# A nanobody against a bacterial S4 domain protein

Our target is a bacterial RNA-binding protein with an S4 domain, and the sequence we use may be just one domain of it.

Target sequence: MRQTETRECWVDALPVTLQQFLKLADIVSSGGEAKWRIGEGEVRVNGAVELRRSRKLQAGDQVAVDGIAHVLLVSIGAAPEGVEDEPLDD

The site combines a strand and its adjoining loop with a helical patch. Our binder is a nanobody, numbered sequentially along its chain.

Starting binder: QVQLQESGGGLVQAGGSLRLSCAASGGYSSLKSMAWFRQAPGKAREFAAGIVIALGNTDYEDSVKGRFTISRDNAKNTMYLQMNSLKPEDTAVYYCAAVRTALLGLRFDESRVDYWGKGTQVTVSS

At the outset, the binder's CDR3, from Thr101 to Leu104, lies along target Trp10, Val11 and Asp12. In CDR2, Ala54 and Leu55 meet the helical patch, formed by target Gln20, Lys23 and Leu24. In CDR1, Lys32 hydrogen bonds to the backbone of target Leu24 and forms a salt bridge with Asp26.

No affinity has been measured here: every structure and every outcome is a prediction. A script chooses the mutations, and each mutant is built on the best design so far, which I'll call the current lead.

## The CDR3 loop

We begin with p.Ser111Gly, a variant predicted to gain a great deal of affinity. Neither serine nor glycine at this CDR3 position makes lasting contact with the target. Elsewhere, binder Ala54 now touches target Lys23, and binder Lys32 loses its salt bridge to Asp26. Glycine may let the loop settle more comfortably, but the contacts don't explain the gain. This mutant becomes the current lead.

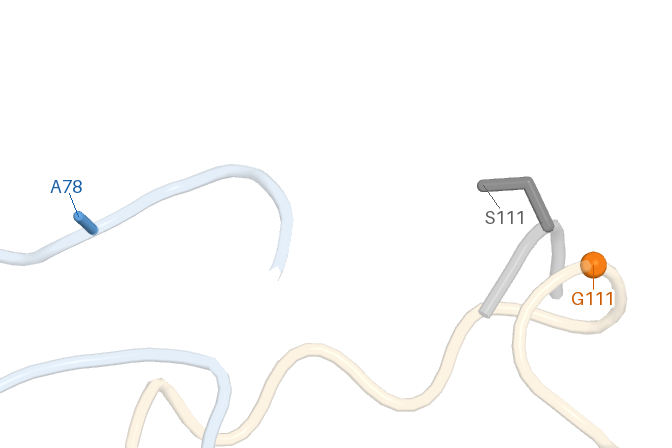
Here is p.Ser111Gly with target Ala78, the old side chain in gray, the new in orange and the target in blue. Throughout, dashed lines are the polar contacts of just the one model drawn; the text counts only contacts that most of the models share.

Next, p.Gly105Ile leaves the predicted hold on the target looser than the current lead's. Isoleucine keeps glycine's backbone hydrogen bond to target Asp12 and adds contact with Asp12 and Ala13. The Lys32 salt bridge returns and binder Leu104 reaches Ala13, but Leu104 leaves target Val11 and binder Thr101 leaves Asp12. A bulky, greasy group beside an aspartate may be displacing its neighbours. We keep the lead.

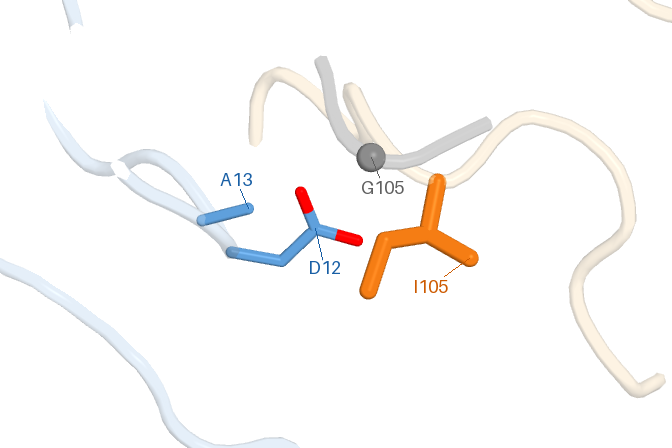
We see p.Gly105Ile with target Asp12 and Ala13, the old binder laid onto the new pose.

## CDR2 at the helical patch, CDR3 at the strand

According to the prediction, p.Leu55Val/p.Leu103Pro makes the binder much worse at holding the target. In the lead, binder Leu55 rests against target Gln20, Lys23 and Leu24, and binder Leu103 against Asp12. The mutant can't be placed reliably. Valine shortens the reach and proline constrains the backbone, but we can't tell which matters, and neither is kept.

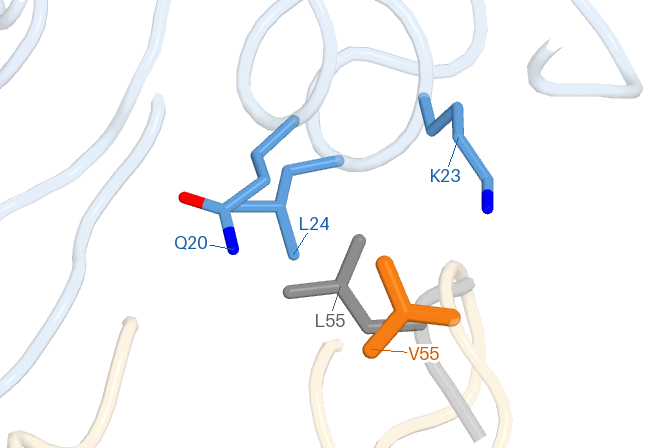
This shows p.Leu55Val with target Gln20, Lys23 and Leu24, the mutant laid onto the earlier design's pose.

Now the change is p.Leu55Trp, and the modelled effect is a far looser hold. No trustworthy arrangement of the complex emerges, so I have no new contacts to describe. Leucine plausibly suits target Leu24 and the hydrocarbon stems of Gln20 and Lys23, where a broad, rigid indole may not fit. Leu55 stays.

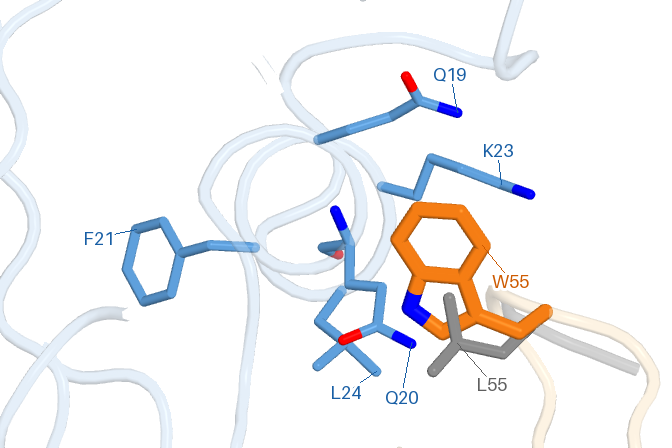
Here p.Leu55Trp is laid onto the earlier design's pose, with target Gln19, Gln20, Phe21, Lys23 and Leu24.

The binder bearing p.Leu103Val is expected to engage the target far less tightly than the current lead does. Valine still touches target Asp12, as leucine did, so the contacts alone don't account for the loss. Perhaps the shorter side chain, branching right beside the backbone, supports the loop less well. We set it aside.

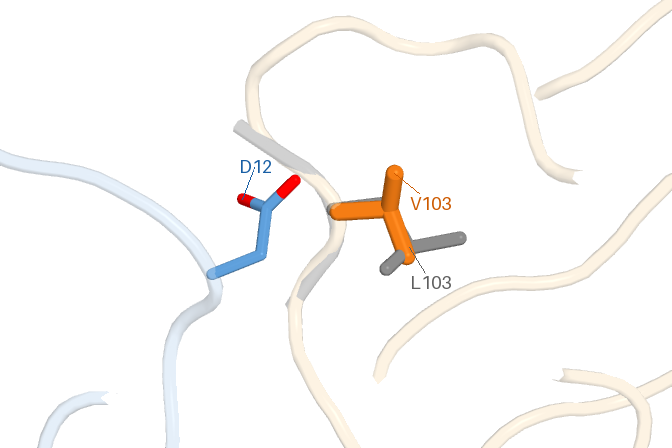
We see p.Leu103Val beside target Asp12, with the old binder laid onto the new pose.

Predicted binding after p.Ala54Val/p.Thr101Gly is much worse than the current lead's. Binder Ala54 had been sitting against target Lys23 and Leu24, and binder Thr101 against Trp10, Val11 and Asp12. With both changed, the binding mode is uncertain. Added bulk at the helix could be responsible, or the missing side chain at the strand, or both. The lead stands.

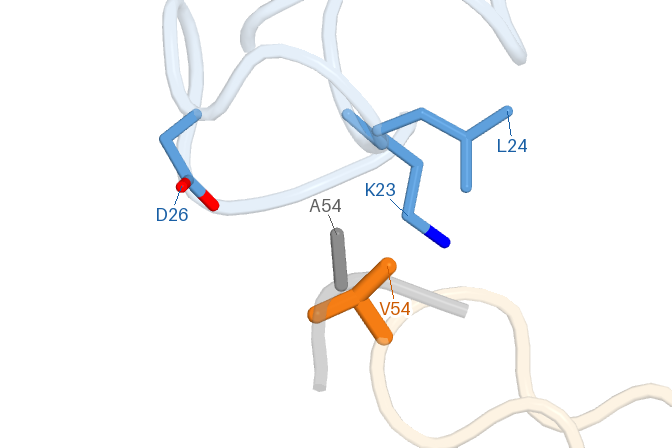
This view shows p.Ala54Val with target Lys23, Leu24 and Asp26.

## Around the target's Ser75 and Asp12

The p.Arg112His variant is predicted to lose a lot of affinity. In this comparison, the lead's Arg112, in CDR3, hydrogen bonds to target Ser75, whereas the mutant has no dependable placement. Histidine is shorter and mostly uncharged, so it may lack the reach or the charge that arginine supplies. We retain arginine.

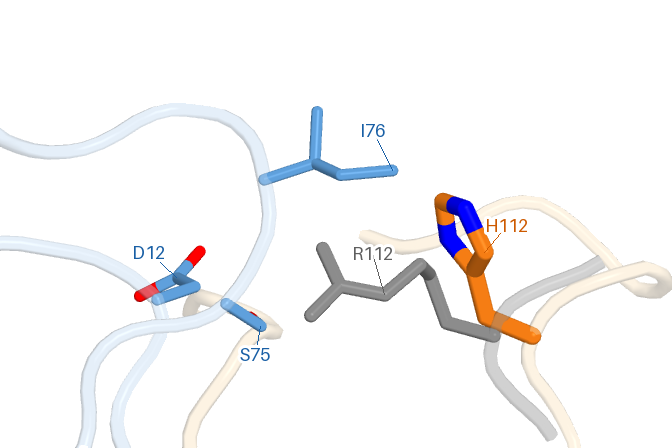
Here p.Arg112His is laid onto the earlier design's pose, with target Asp12, Ser75 and Ile76.

With p.Ala102Tyr, the computed hold is far looser than the current lead's. Binder Ala102 pairs backbone to backbone with target Trp10 and Asp12, and its methyl group lies against Val11. With tyrosine, the docking becomes unreliable. Backbone pairing needs the chains close together, and I would infer that a large ring keeps them apart. Alanine remains.

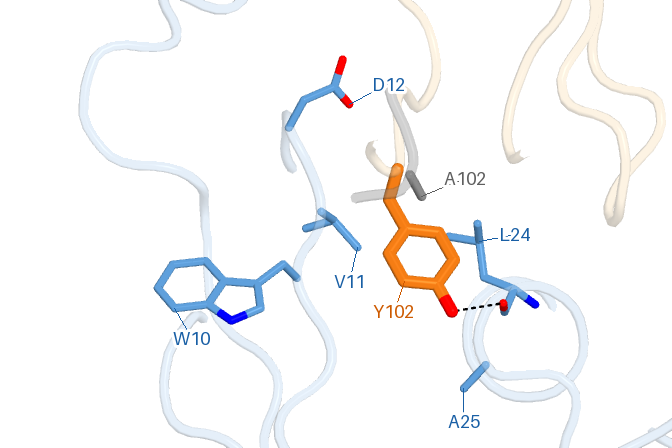
We see p.Ala102Tyr with target Trp10, Val11, Asp12, Leu24 and Ala25.

The prediction says that p.Leu103His makes the binder far worse at holding the target. Leucine lay against target Asp12, and the histidine mutant can't be positioned with any certainty. You might expect a polar ring to suit an aspartate, but leucine's shape and nonpolar surface seem to matter more. We don't keep it.

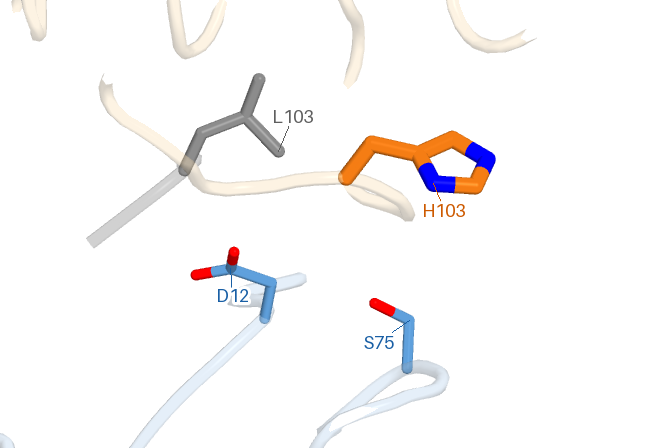
This is p.Leu103His with target Asp12 and Ser75, the mutant laid onto the earlier design's pose.

Take the same position to glycine, p.Leu103Gly, and the predicted effect is a much looser hold. The side chain that met target Asp12 is gone, and no convincing complex is found. Glycine can hardly crowd anything, so leucine probably contributes something of its own, whether contact or support for the loop. The lead is unchanged.

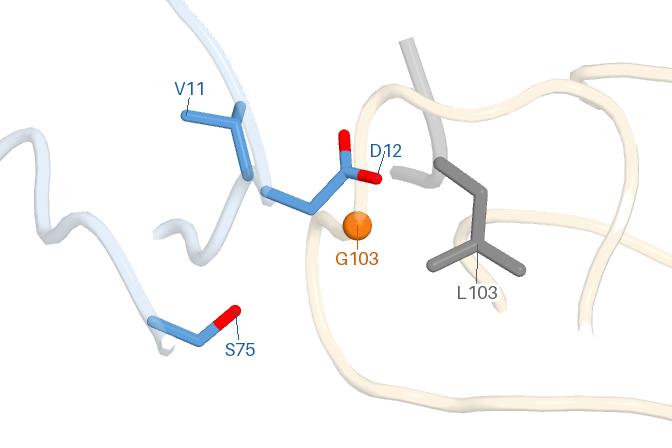
Here p.Leu103Gly is laid onto the earlier design's pose, with target Val11, Asp12 and Ser75.

## The helical patch and the strand edge

The binder carrying p.Leu55Phe/p.Gly105Ser is modelled to engage the target much less tightly than the current lead. Before, binder Leu55 covered target Gln20, Lys23 and Leu24, while the Gly105 backbone bonded to Asp12. Afterwards, the binder's position is too uncertain to read contacts from. This mutant alone can't separate the ring's effect from the hydroxyl's, and we leave the lead as it is.

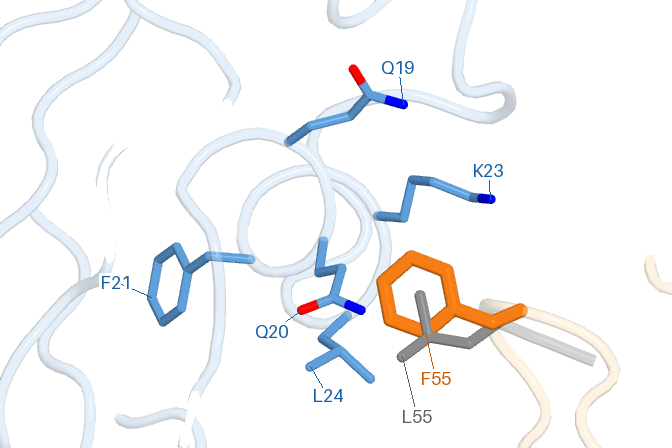
We see p.Leu55Phe laid onto the earlier design's pose, with target Gln19, Gln20, Phe21, Lys23 and Leu24.

After p.Thr101Ala, expected binding falls far below the current lead's. Threonine spanned target Trp10, Val11 and Asp12, but alanine reaches only Trp10. The binder repositions, and its Leu104 picks up target Ala13. Threonine's branched side chain appears to help seat CDR3 along the strand, so Thr101 stays.

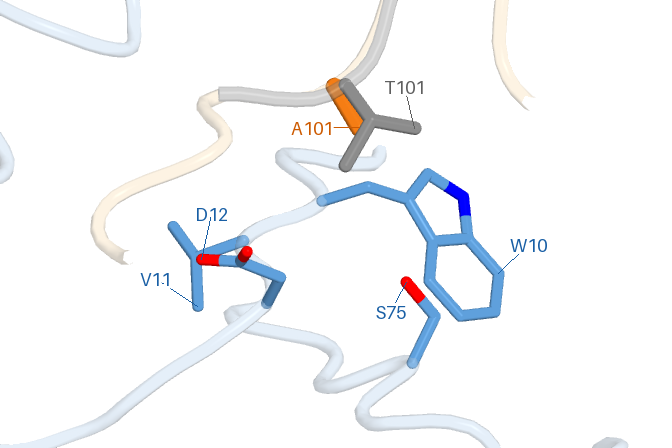
This shows p.Thr101Ala with target Trp10, Val11, Asp12 and Ser75.

## CDR3 from position 103 to 108

The p.Gly105Ser variant gains substantially in predicted affinity. Serine preserves the backbone hydrogen bond to target Asp12 and adds a side-chain hydrogen bond to the same residue, while the binder adjusts its seating. A small hydroxyl seems to suit this aspartate where isoleucine's hydrocarbon did not. It also points to phenylalanine as the likely trouble in p.Leu55Phe/p.Gly105Ser. This is now the current lead.

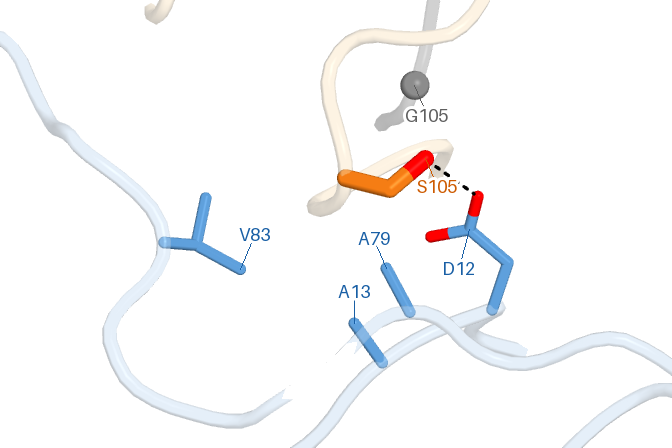
Here is p.Gly105Ser with target Asp12, Ala13, Ala79 and Val83.

Next, p.Leu106Gly/p.Phe108Tyr leaves the modelled hold tighter than the current lead's. Neither binder position touches the target consistently, before or after. Binder Arg112 gains a hydrogen bond to target Ser75, one we met in an earlier lead, so it seems to come and go. The effect may run through the loop's shape, and we can't credit either mutation alone. Both are carried into the new lead.

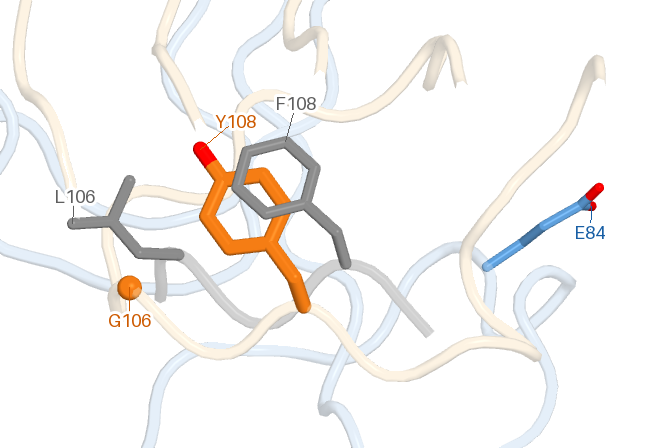
We see p.Leu106Gly/p.Phe108Tyr with target Glu84.

By the prediction, p.Leu104Tyr makes the binder much worse at holding the target. Tyrosine keeps leucine's backbone bond to target Asp12 but gives up Val11. It lies instead against target Ala13, Val16 and Gln20, and hydrogen bonds to Gln20 and the Pro15 backbone. That looks richer, yet the new contacts apparently can't replace leucine's nonpolar fit against Val11. We keep Leu104.

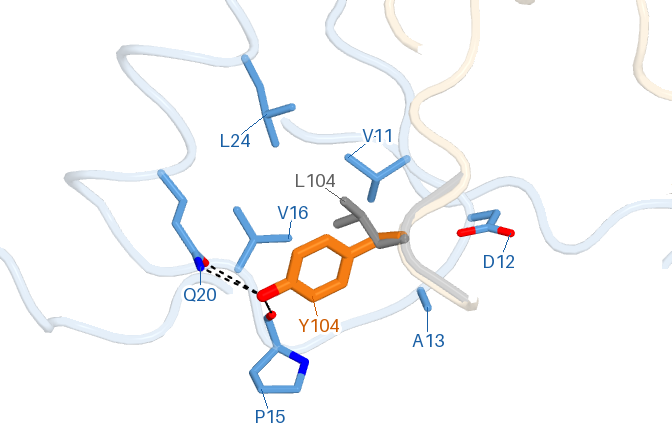
This view shows p.Leu104Tyr with target Val11, Asp12, Ala13, Pro15, Val16, Gln20 and Leu24.

Now we change to p.Leu103Arg, and the computed hold is far looser. Leucine rested against target Asp12, and although arginine could in principle pair with that aspartate, no credible docking results. Together with valine, histidine and glycine, this suggests the position depends on leucine's particular size and shape. The lead stays.

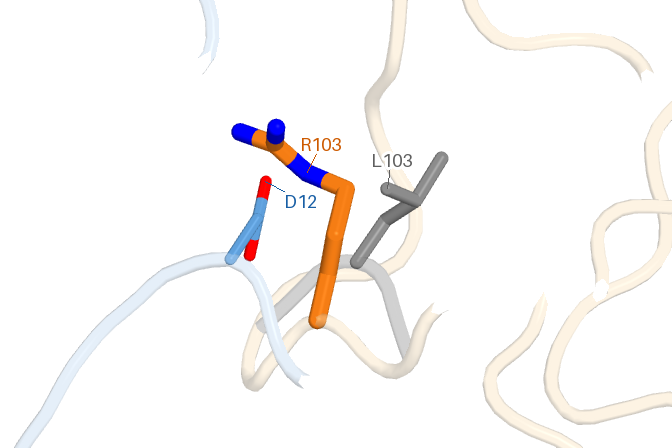
Here p.Leu103Arg is laid onto the earlier design's pose, beside target Asp12.

## What this target wants from a binder

The best design overall is p.Gly105Ser/p.Leu106Gly/p.Phe108Tyr/p.Ser111Gly. It is predicted to bind far better than the start, and its interface is modelled with confidence.

Final binder: QVQLQESGGGLVQAGGSLRLSCAASGGYSSLKSMAWFRQAPGKAREFAAGIVIALGNTDYEDSVKGRFTISRDNAKNTMYLQMNSLKPEDTAVYYCAAVRTALLSGRYDEGRVDYWGKGTQVTVSS

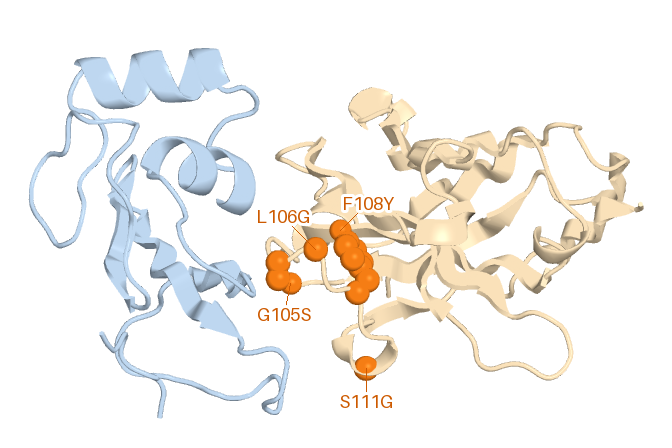
This is the whole final complex, target in pale blue and binder in pale orange, with the side chains that differ from the start as orange spheres.

The predictions favor a CDR3 lying closely along target Trp10, Val11 and Asp12. On the binder, that means a branched threonine at 101, a small alanine at 102 with its backbone paired to the target's, leucines at 103 and 104, and a small hydrogen-bonding serine at 105. Arg112 supplies a long reach to target Ser75. Away from direct contact, they favor Gly111, and Gly106 together with Tyr108.

At the helical patch, the favored design keeps binder Ala54 and Leu55 as compact nonpolar partners, though position 54 was never changed alone. Binder Lys32 keeps its bond to the backbone of target Leu24, while its salt bridge appears dispensable.

The predictions argue against aromatic rings at binder positions 55, 102 and 104, greasy bulk at 105, shorter side chains at 101 and 112, and every replacement tried for Leu103. On this target, a close fit along the strand seems to count for more than extra contacts.